The target was a protein containing a DUF488 domain. Its site consisted mostly of loops, which presented aromatic side chains and exposed backbone among several positively charged residues.

Target sequence: MRIKRVYEDPAKADGHRILVDRIWPRGLTKADAAVDEWLKDVGPSTELRRWFGHDPARFGEFARRYRAELDGSDAFARLRAVRDEHRVVTLVYSARDTEHNQAVVLRDLLG

Starting binder, a 90-residue miniprotein: GISPEEYEIARDILKERYGAESKDDLKKIIIRFEKEIAARGLDEDAFFDKYDELLAKNGLAAIKSLDEYSIEEAFYAFYLMDMLLDLLAQ

Co-folded model of the target and the binder:
């Protein structure tokens, strides 16, 4: 499983591209994003995202709370099924911090 | 909607400052705006909350795929973002 900023150019090597943002990325057409699926419900809750505020010092606790939100969710079950259906999956996201975002947590969970 | 005069201003400024001539060019402006917000020490979430208010005041829906805007709306929306950055620099 790979992760990539949605603002980077799409590549054939990306395989099946899944957008994991709750809100559509600003300034992109559907052609620009080139996503095969938008699983917006897998994204962290609005409350958790705002609490996190992109603060790297909070990332450990963010990841813990986000895993709790995902546990037993239909959205995460759907994401797991899509991973199993495709040889290569790339999660795409809009966050500027490439090391501290929800896609990092999802990749770590899904291996 | 966006008047012809408003669109011409937005088009001219975005072309002059960013070389943007089509909707496809607006993606690279987002990357540049993110760098400018960070360089000025602005709270990114607070900036975009204010920007969404500004969009609404101008009759533009916040949080919308670029496909759903006309070219006039898209360019004016990005002109408003550029203007907000200039305002917060003062």
């Amino acid at each position: 499983m790979r992760i990539k900023r949605v603002y980077e150019d799409p590549a054939k090597a990306d395989g099946h591209r899944i957008l994991v943002d709750r809100i559509w990325p600003r300034g992109l057409t559907k052609a620009d994003a080139a996503v095969d699926e938008w699983l917006k419900d897998v994204g962290p809750s609005t409350e958790l995202r705002r609490w996190f505020g992109h603060d790297p010092a909070r990332f450990g606790e963010f990841a813990r709370r986000y895993r709790a939100e995902l546990d037993g969710s239909d959205a995460f079950a759907r994401l797991r099924a899509v991973r199993d259906e495709h040889r290569v999956v790339t999660l795409v996201y809009s966050a500027r911090d490439t090391e501290h975002n929800q896609a990092v947590v999802l990749r770590d969970l899904l291996g | 909607g966006i008047s012809p005069e408003e669109y011409e201003i937005a088009r001219d400024i975005l072309k002059e400052r960013y070389g943007a001539e089509s909707k496809d060019d607006l993606k690279k402006i987002i990357i540049r705006f993110e760098k400018e917000i960070a360089a000025r020490g602005l709270d990114e979430d607070a900036f975009f909350d204010k920007y969404d208010e500004l969009l609404a005041k101008n009759g533009l829906a916040a949080i919308k795929s670029l496909d759903e805007y006309s070219i006039e709306e898209a360019f004016y929306a990005f002109y408003l973002m550029d203007m907000l950055l200039d305002l917060l620099a003062q």

All structures and effects on binding described here were a prediction model's estimates, and none was measured.

At the start, the binder's second helix lay against target Tyr7, its third helix met target Arg26, and its loop around residues 63 to 67 followed the target from Ile23 to Lys30. Each step mutated the working design, meaning the best binder so far.

The first step put valine in place of Leu26 and glutamine in place of Glu34. The predicted outcome was a loss of affinity. Binder Leu26 had only grazed target Gly27, whereas Glu34 had formed a salt bridge with target Arg5. The variant could not be placed reliably on the target. Neutralizing the glutamate was a plausible cause, although the two mutations were not separated.

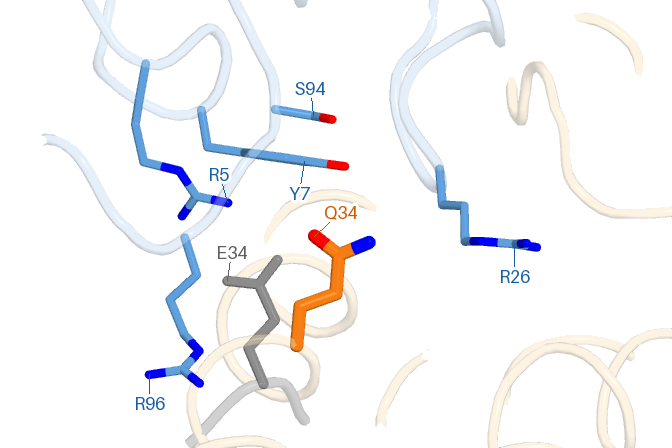
Glutamine in place of Glu34, overlaid on the earlier pose near target Arg5 and Arg96, with the old side chain gray, the new one orange and target residues blue. Here and below, any dashes link polar atoms that lie close in one sampled model; a bond that most other predictions lack is treated as absent in the text.

With arginine in place of Ala38, the binder was predicted to bind more weakly. The alanine had sat just within reach of target Arg96, and the variant had no dependable pose. A long, positive side chain may have been repelled by that arginine.

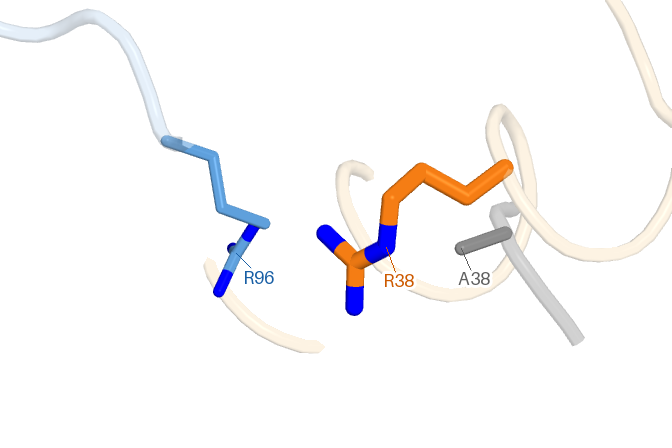
Arginine in place of Ala38, near target Arg96.

Next came alanine in place of Asp67, and in silico affinity declined relative to the working design. The aspartate had rested against target Thr29 and Lys30 and hydrogen-bonded to the backbone of Lys30. Alanine's methyl group cannot make such a bond, which may explain why the binder's placement became uncertain.

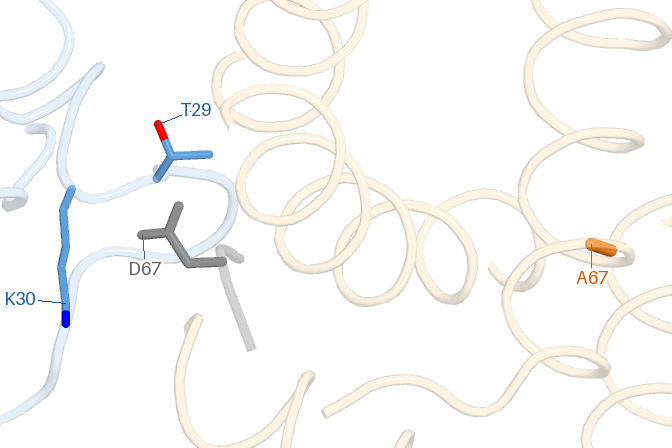
Alanine in place of Asp67, overlaid on the earlier pose beside target Thr29 and Lys30.

The fourth step combined arginine in place of Tyr51 with tyrosine in place of Lys64, for a predicted loss of affinity. The original residues had only brushed target Arg26 and Trp24, respectively, and no convincing complex emerged. Bringing a positive charge near Arg26 could have hurt, but neither mutation was tested alone.

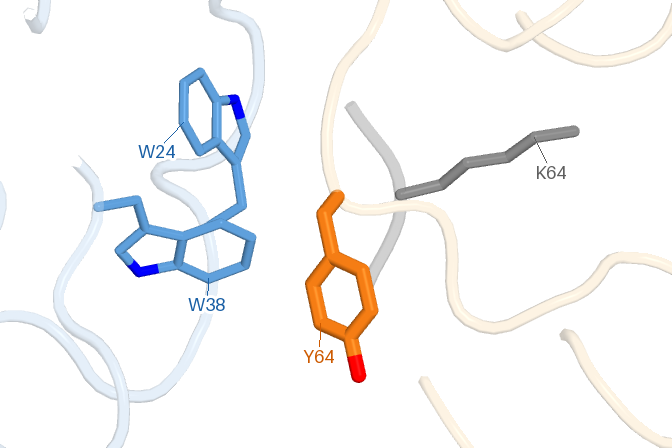
Tyrosine in place of Lys64, with target Trp24 and Trp38.

With tryptophan in place of Asp67, modelled binding was weaker, and the pose was unresolved. Both a small and a bulky replacement had now fared poorly, suggesting that what mattered was aspartate's compact carboxylate, able to accept a hydrogen bond from the backbone of target Lys30. The starting sequence remained the working design.

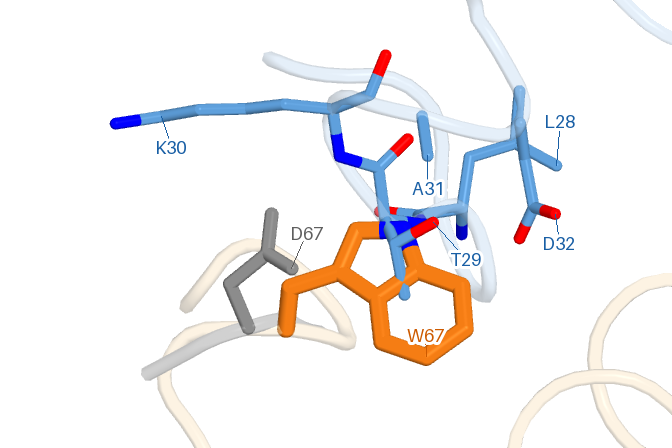
Tryptophan in place of Asp67, overlaid on the earlier pose along target Leu28 to Asp32.

The sixth step put leucine in place of Ile31 and valine in place of Ser65. In silico, affinity improved. Binder Leu31 lay against target Tyr7 as the isoleucine had, while Val65 kept the serine's contact with target Trp24 and also reached Lys30. Binder Leu66 lost its backbone hydrogen bond to target Leu28. Valine's branched, nonpolar side chain plausibly suited the tryptophan ring and the lysine's hydrocarbon stem, though this step could not divide the credit. Both mutations were carried forward.

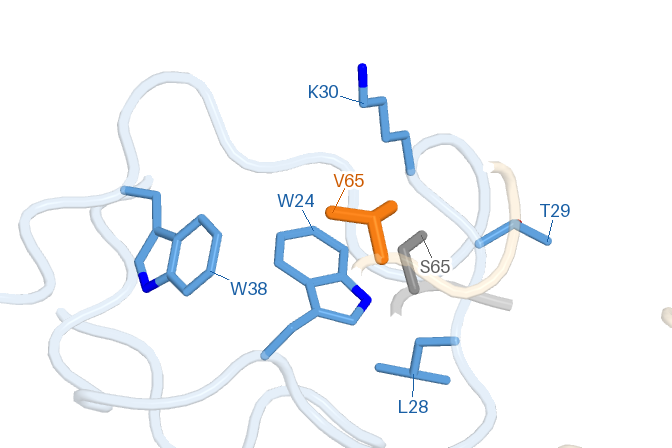
Valine in place of Ser65, near target Trp24 and Lys30.

Arginine in place of Glu34 came next, with a large predicted loss of affinity. In the working design, the glutamate paired with target Arg5 and also touched Arg96. Reversing its charge presumably turned attraction into repulsion, and the variant found no reliable position.

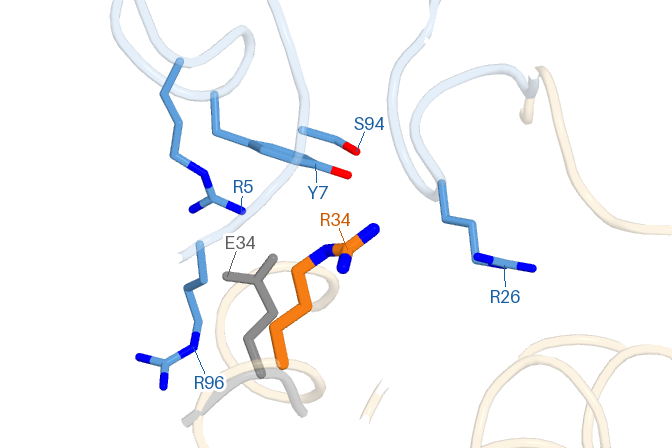
Arginine in place of Glu34, overlaid on the earlier pose near target Arg5 and Arg96.

Following tryptophan in place of Glu34 and aspartate in place of Ile63, the binder was expected to bind far more weakly. No trustworthy pose remained. Tryptophan could not supply the salt bridge to target Arg5, and aspartate put a charge where isoleucine had contacted target Ile23 and Arg26. Either could have contributed, although all three variants lacking Glu34 had fared worse.

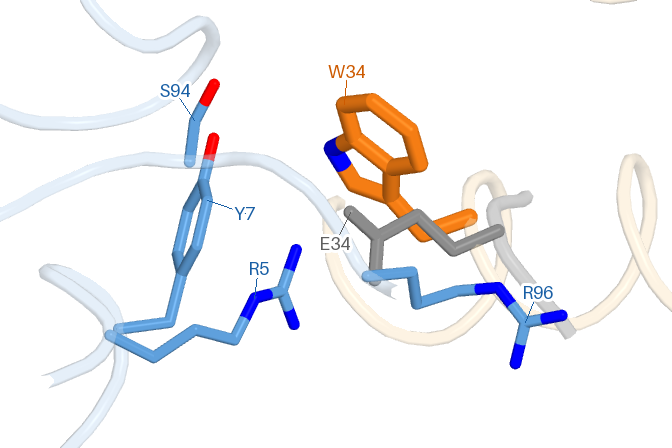
Tryptophan in place of Glu34, overlaid on the earlier pose near target Arg5, Tyr7 and Arg96.

The ninth step paired alanine in place of Val65 with glutamine in place of Met81. Computed affinity fell sharply, and the binding arrangement became uncertain. Alanine offered less surface to target Trp24 and Lys30 than valine had. Met81, in the binder's fourth helix, had made no consistent target contact, so any effect there was probably indirect.

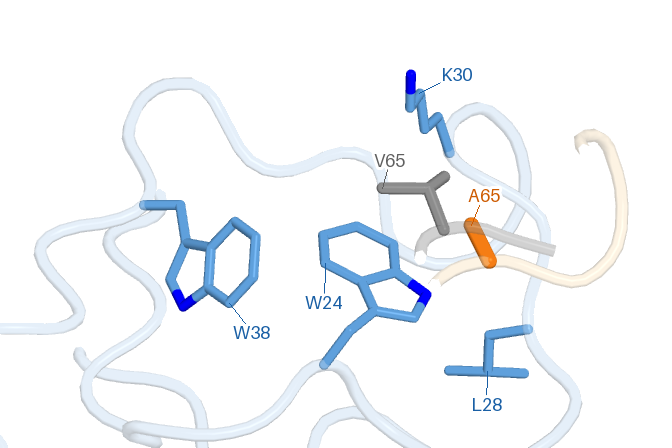
Alanine in place of Val65, with target Trp24 and Lys30.

Proline in place of Leu31, together with alanine in place of Leu66, gave a large predicted loss of affinity. Binder Leu31 had met target Tyr7, and Leu66 had covered target Gly27, Leu28 and Thr29. The variant lacked a credible pose. Proline tends to disrupt helices and alanine removes most of leucine's packing surface, so either could have been responsible.

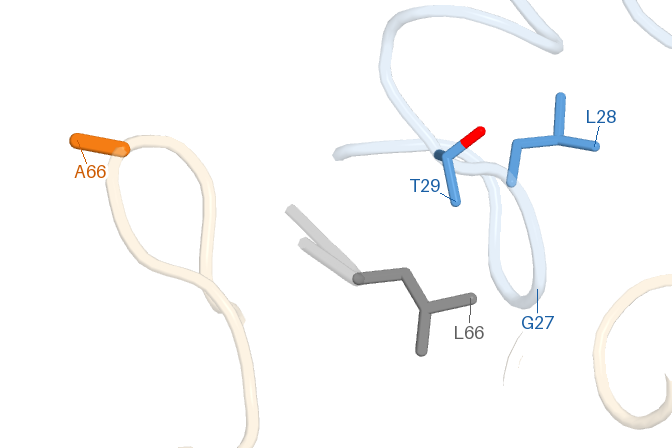
Alanine in place of Leu66, overlaid on the earlier pose beside target Gly27, Leu28 and Thr29.

With tyrosine in place of Met81, the binder was predicted to bind much more weakly and could not be positioned with confidence. Contacts did not explain this, since the methionine had no lasting ones with the target. It may instead have supported the binder's own fold, which would also fit the earlier result with glutamine.

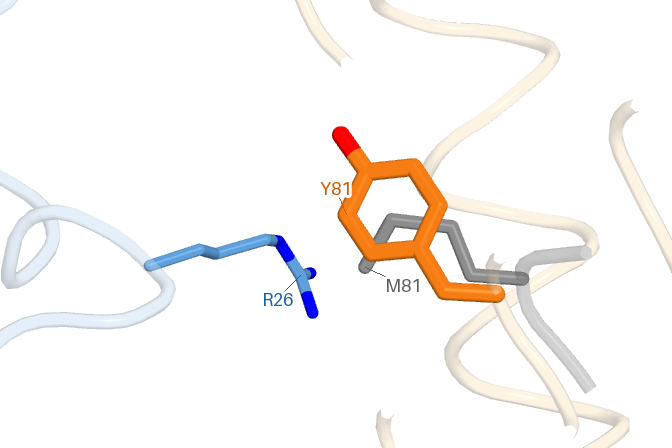
Tyrosine in place of Met81, with target Arg26.

The twelfth step put glycine in place of Ile63, and in silico affinity improved greatly. The isoleucine had pressed against target Ile23 and Arg26, whereas glycine only skimmed Ile23 and Trp24. Elsewhere, binder Asp45 gained a contact with target Gly53. Glycine has no side chain and permits unusual backbone angles, so it may have let the loop relax and the binder settle differently. Gly63 joined the working design.

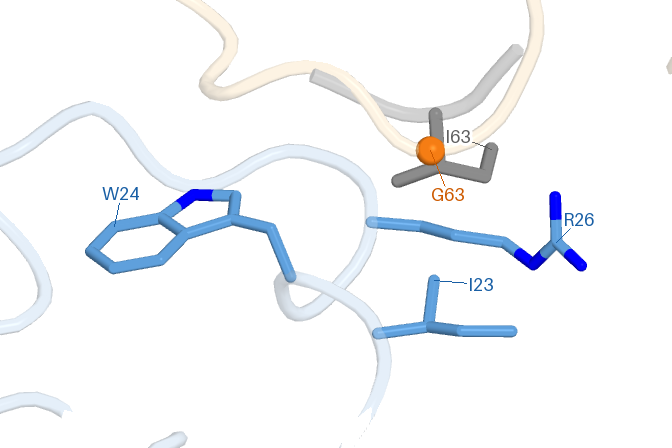
Glycine in place of Ile63, near target Ile23, Trp24 and Arg26.

For phenylalanine in place of Leu66, the prediction was a large loss of affinity. The ring touched the same target residues as leucine, Gly27 to Thr29. However, binder Lys27 lost its packing and hydrogen bond with target Tyr7 and its salt bridge with Asp9, pairing with target Asp32 instead. The larger side chain may have shifted the binder enough to disturb these contacts.

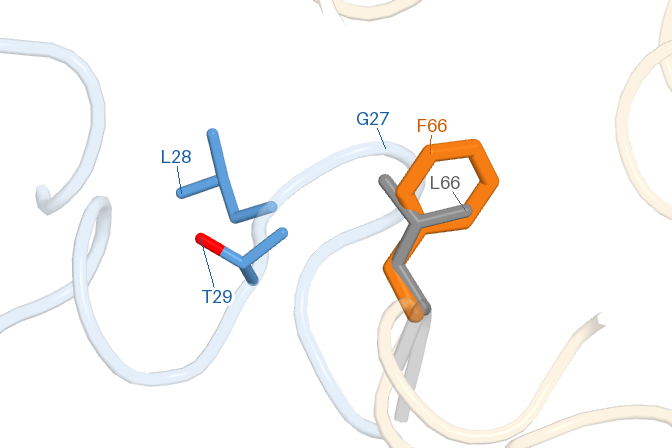
Phenylalanine in place of Leu66, against target Gly27, Leu28 and Thr29.

Following phenylalanine in place of Ile30, modelled binding was stronger. Old and new residues both contacted target Tyr7 and Arg26, so the gain did not come from new partners. An aromatic ring can pack against tyrosine and interact favorably with arginine's flat, charged end, which may have improved the fit. Phe30 was kept.

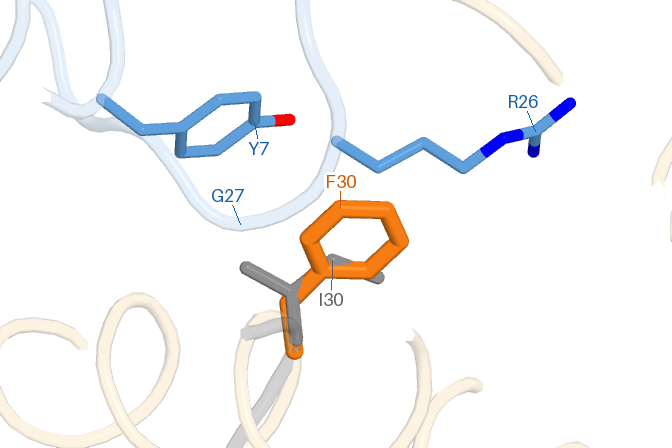
Phenylalanine in place of Ile30, with target Tyr7, Arg26 and Gly27.

With glutamate in place of Leu88, computed affinity was about on par with the working design. Neither residue made steady contact with the target from this position near the binder's end, consistent with the lack of effect. Leucine was retained.

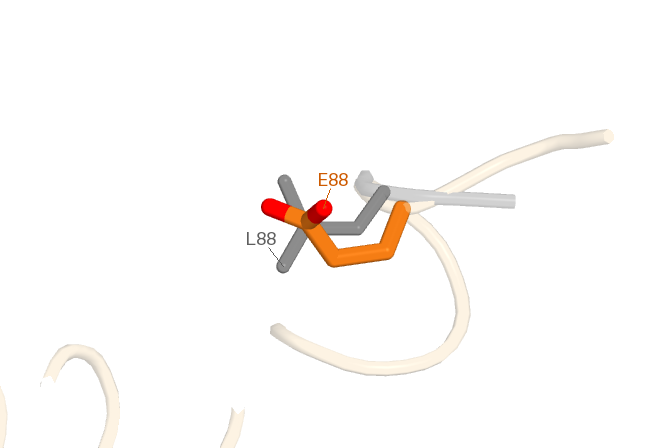
Glutamate in place of Leu88, with no target residue close enough to be drawn.

The sixteenth step put alanine in place of Val65 on its own. The predicted outcome was a loss of affinity. Alanine still touched target Trp24 and Lys30, and binder Leu66 regained its backbone hydrogen bond to target Leu28. That bond had also been present with serine, suggesting that valine's fuller nonpolar packing was worth more than the bond. Val65 stayed.

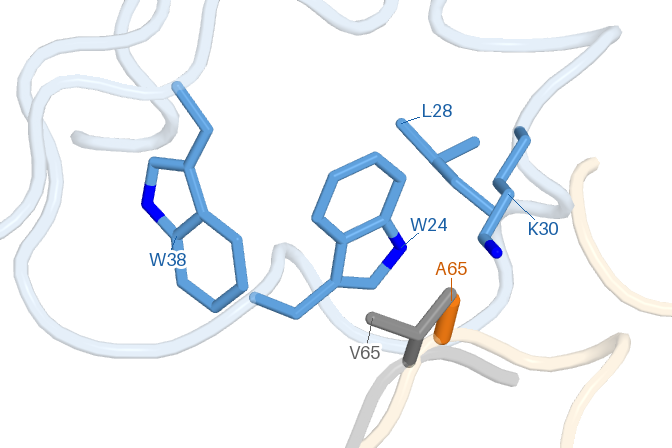
Alanine in place of Val65, near target Trp24, Leu28 and Lys30.

The best design overall therefore carried Phe30, Leu31, Gly63 and Val65. It was predicted to bind far better than the start, with a confidently modelled interface.

Final binder: GISPEEYEIARDILKERYGAESKDDLKKIFLRFEKEIAARGLDEDAFFDKYDELLAKNGLAAGKVLDEYSIEEAFYAFYLMDMLLDLLAQ

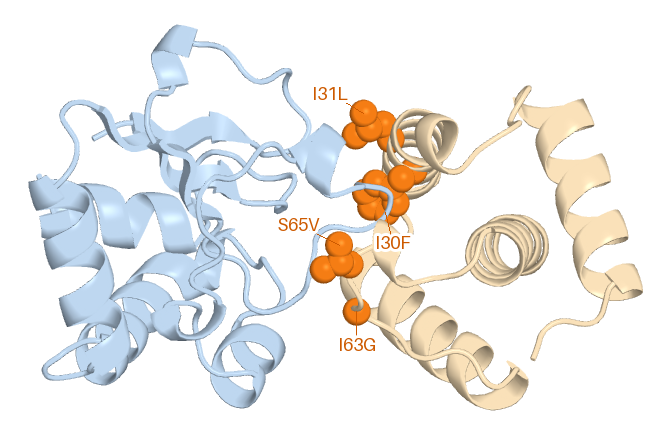
The final complex, with the target pale blue, the binder pale orange and side chains that differ from the start as orange spheres.

Taken together, the predictions favored acidic binder residues facing the target's arginines: Glu34 with Arg5 and, in the final model, Glu44 with Arg96 and Asp52 with Arg26, although the latter two pairs were never tested. They favored aromatic Phe30 against target Tyr7 and Arg26, with nonpolar Leu31 alongside and binder Lys27 reaching target Tyr7 and Asp9. Binder Phe48 and Phe78, also untested, covered target Arg26 and Gly27.

In the binder's loop, the preferred residues were flexible glycine at 63, branched valine at 65 against target Trp24 and Lys30, medium-sized leucine at 66 over target Gly27 to Thr29, and aspartate at 67 bonded to the backbone of target Lys30. The predictions argued against positive charges near the target's arginines, replacing binder Glu34 or Asp67, shrinking Val65, enlarging Leu66 to phenylalanine, and disturbing Met81, which appeared to matter even without a steady target contact.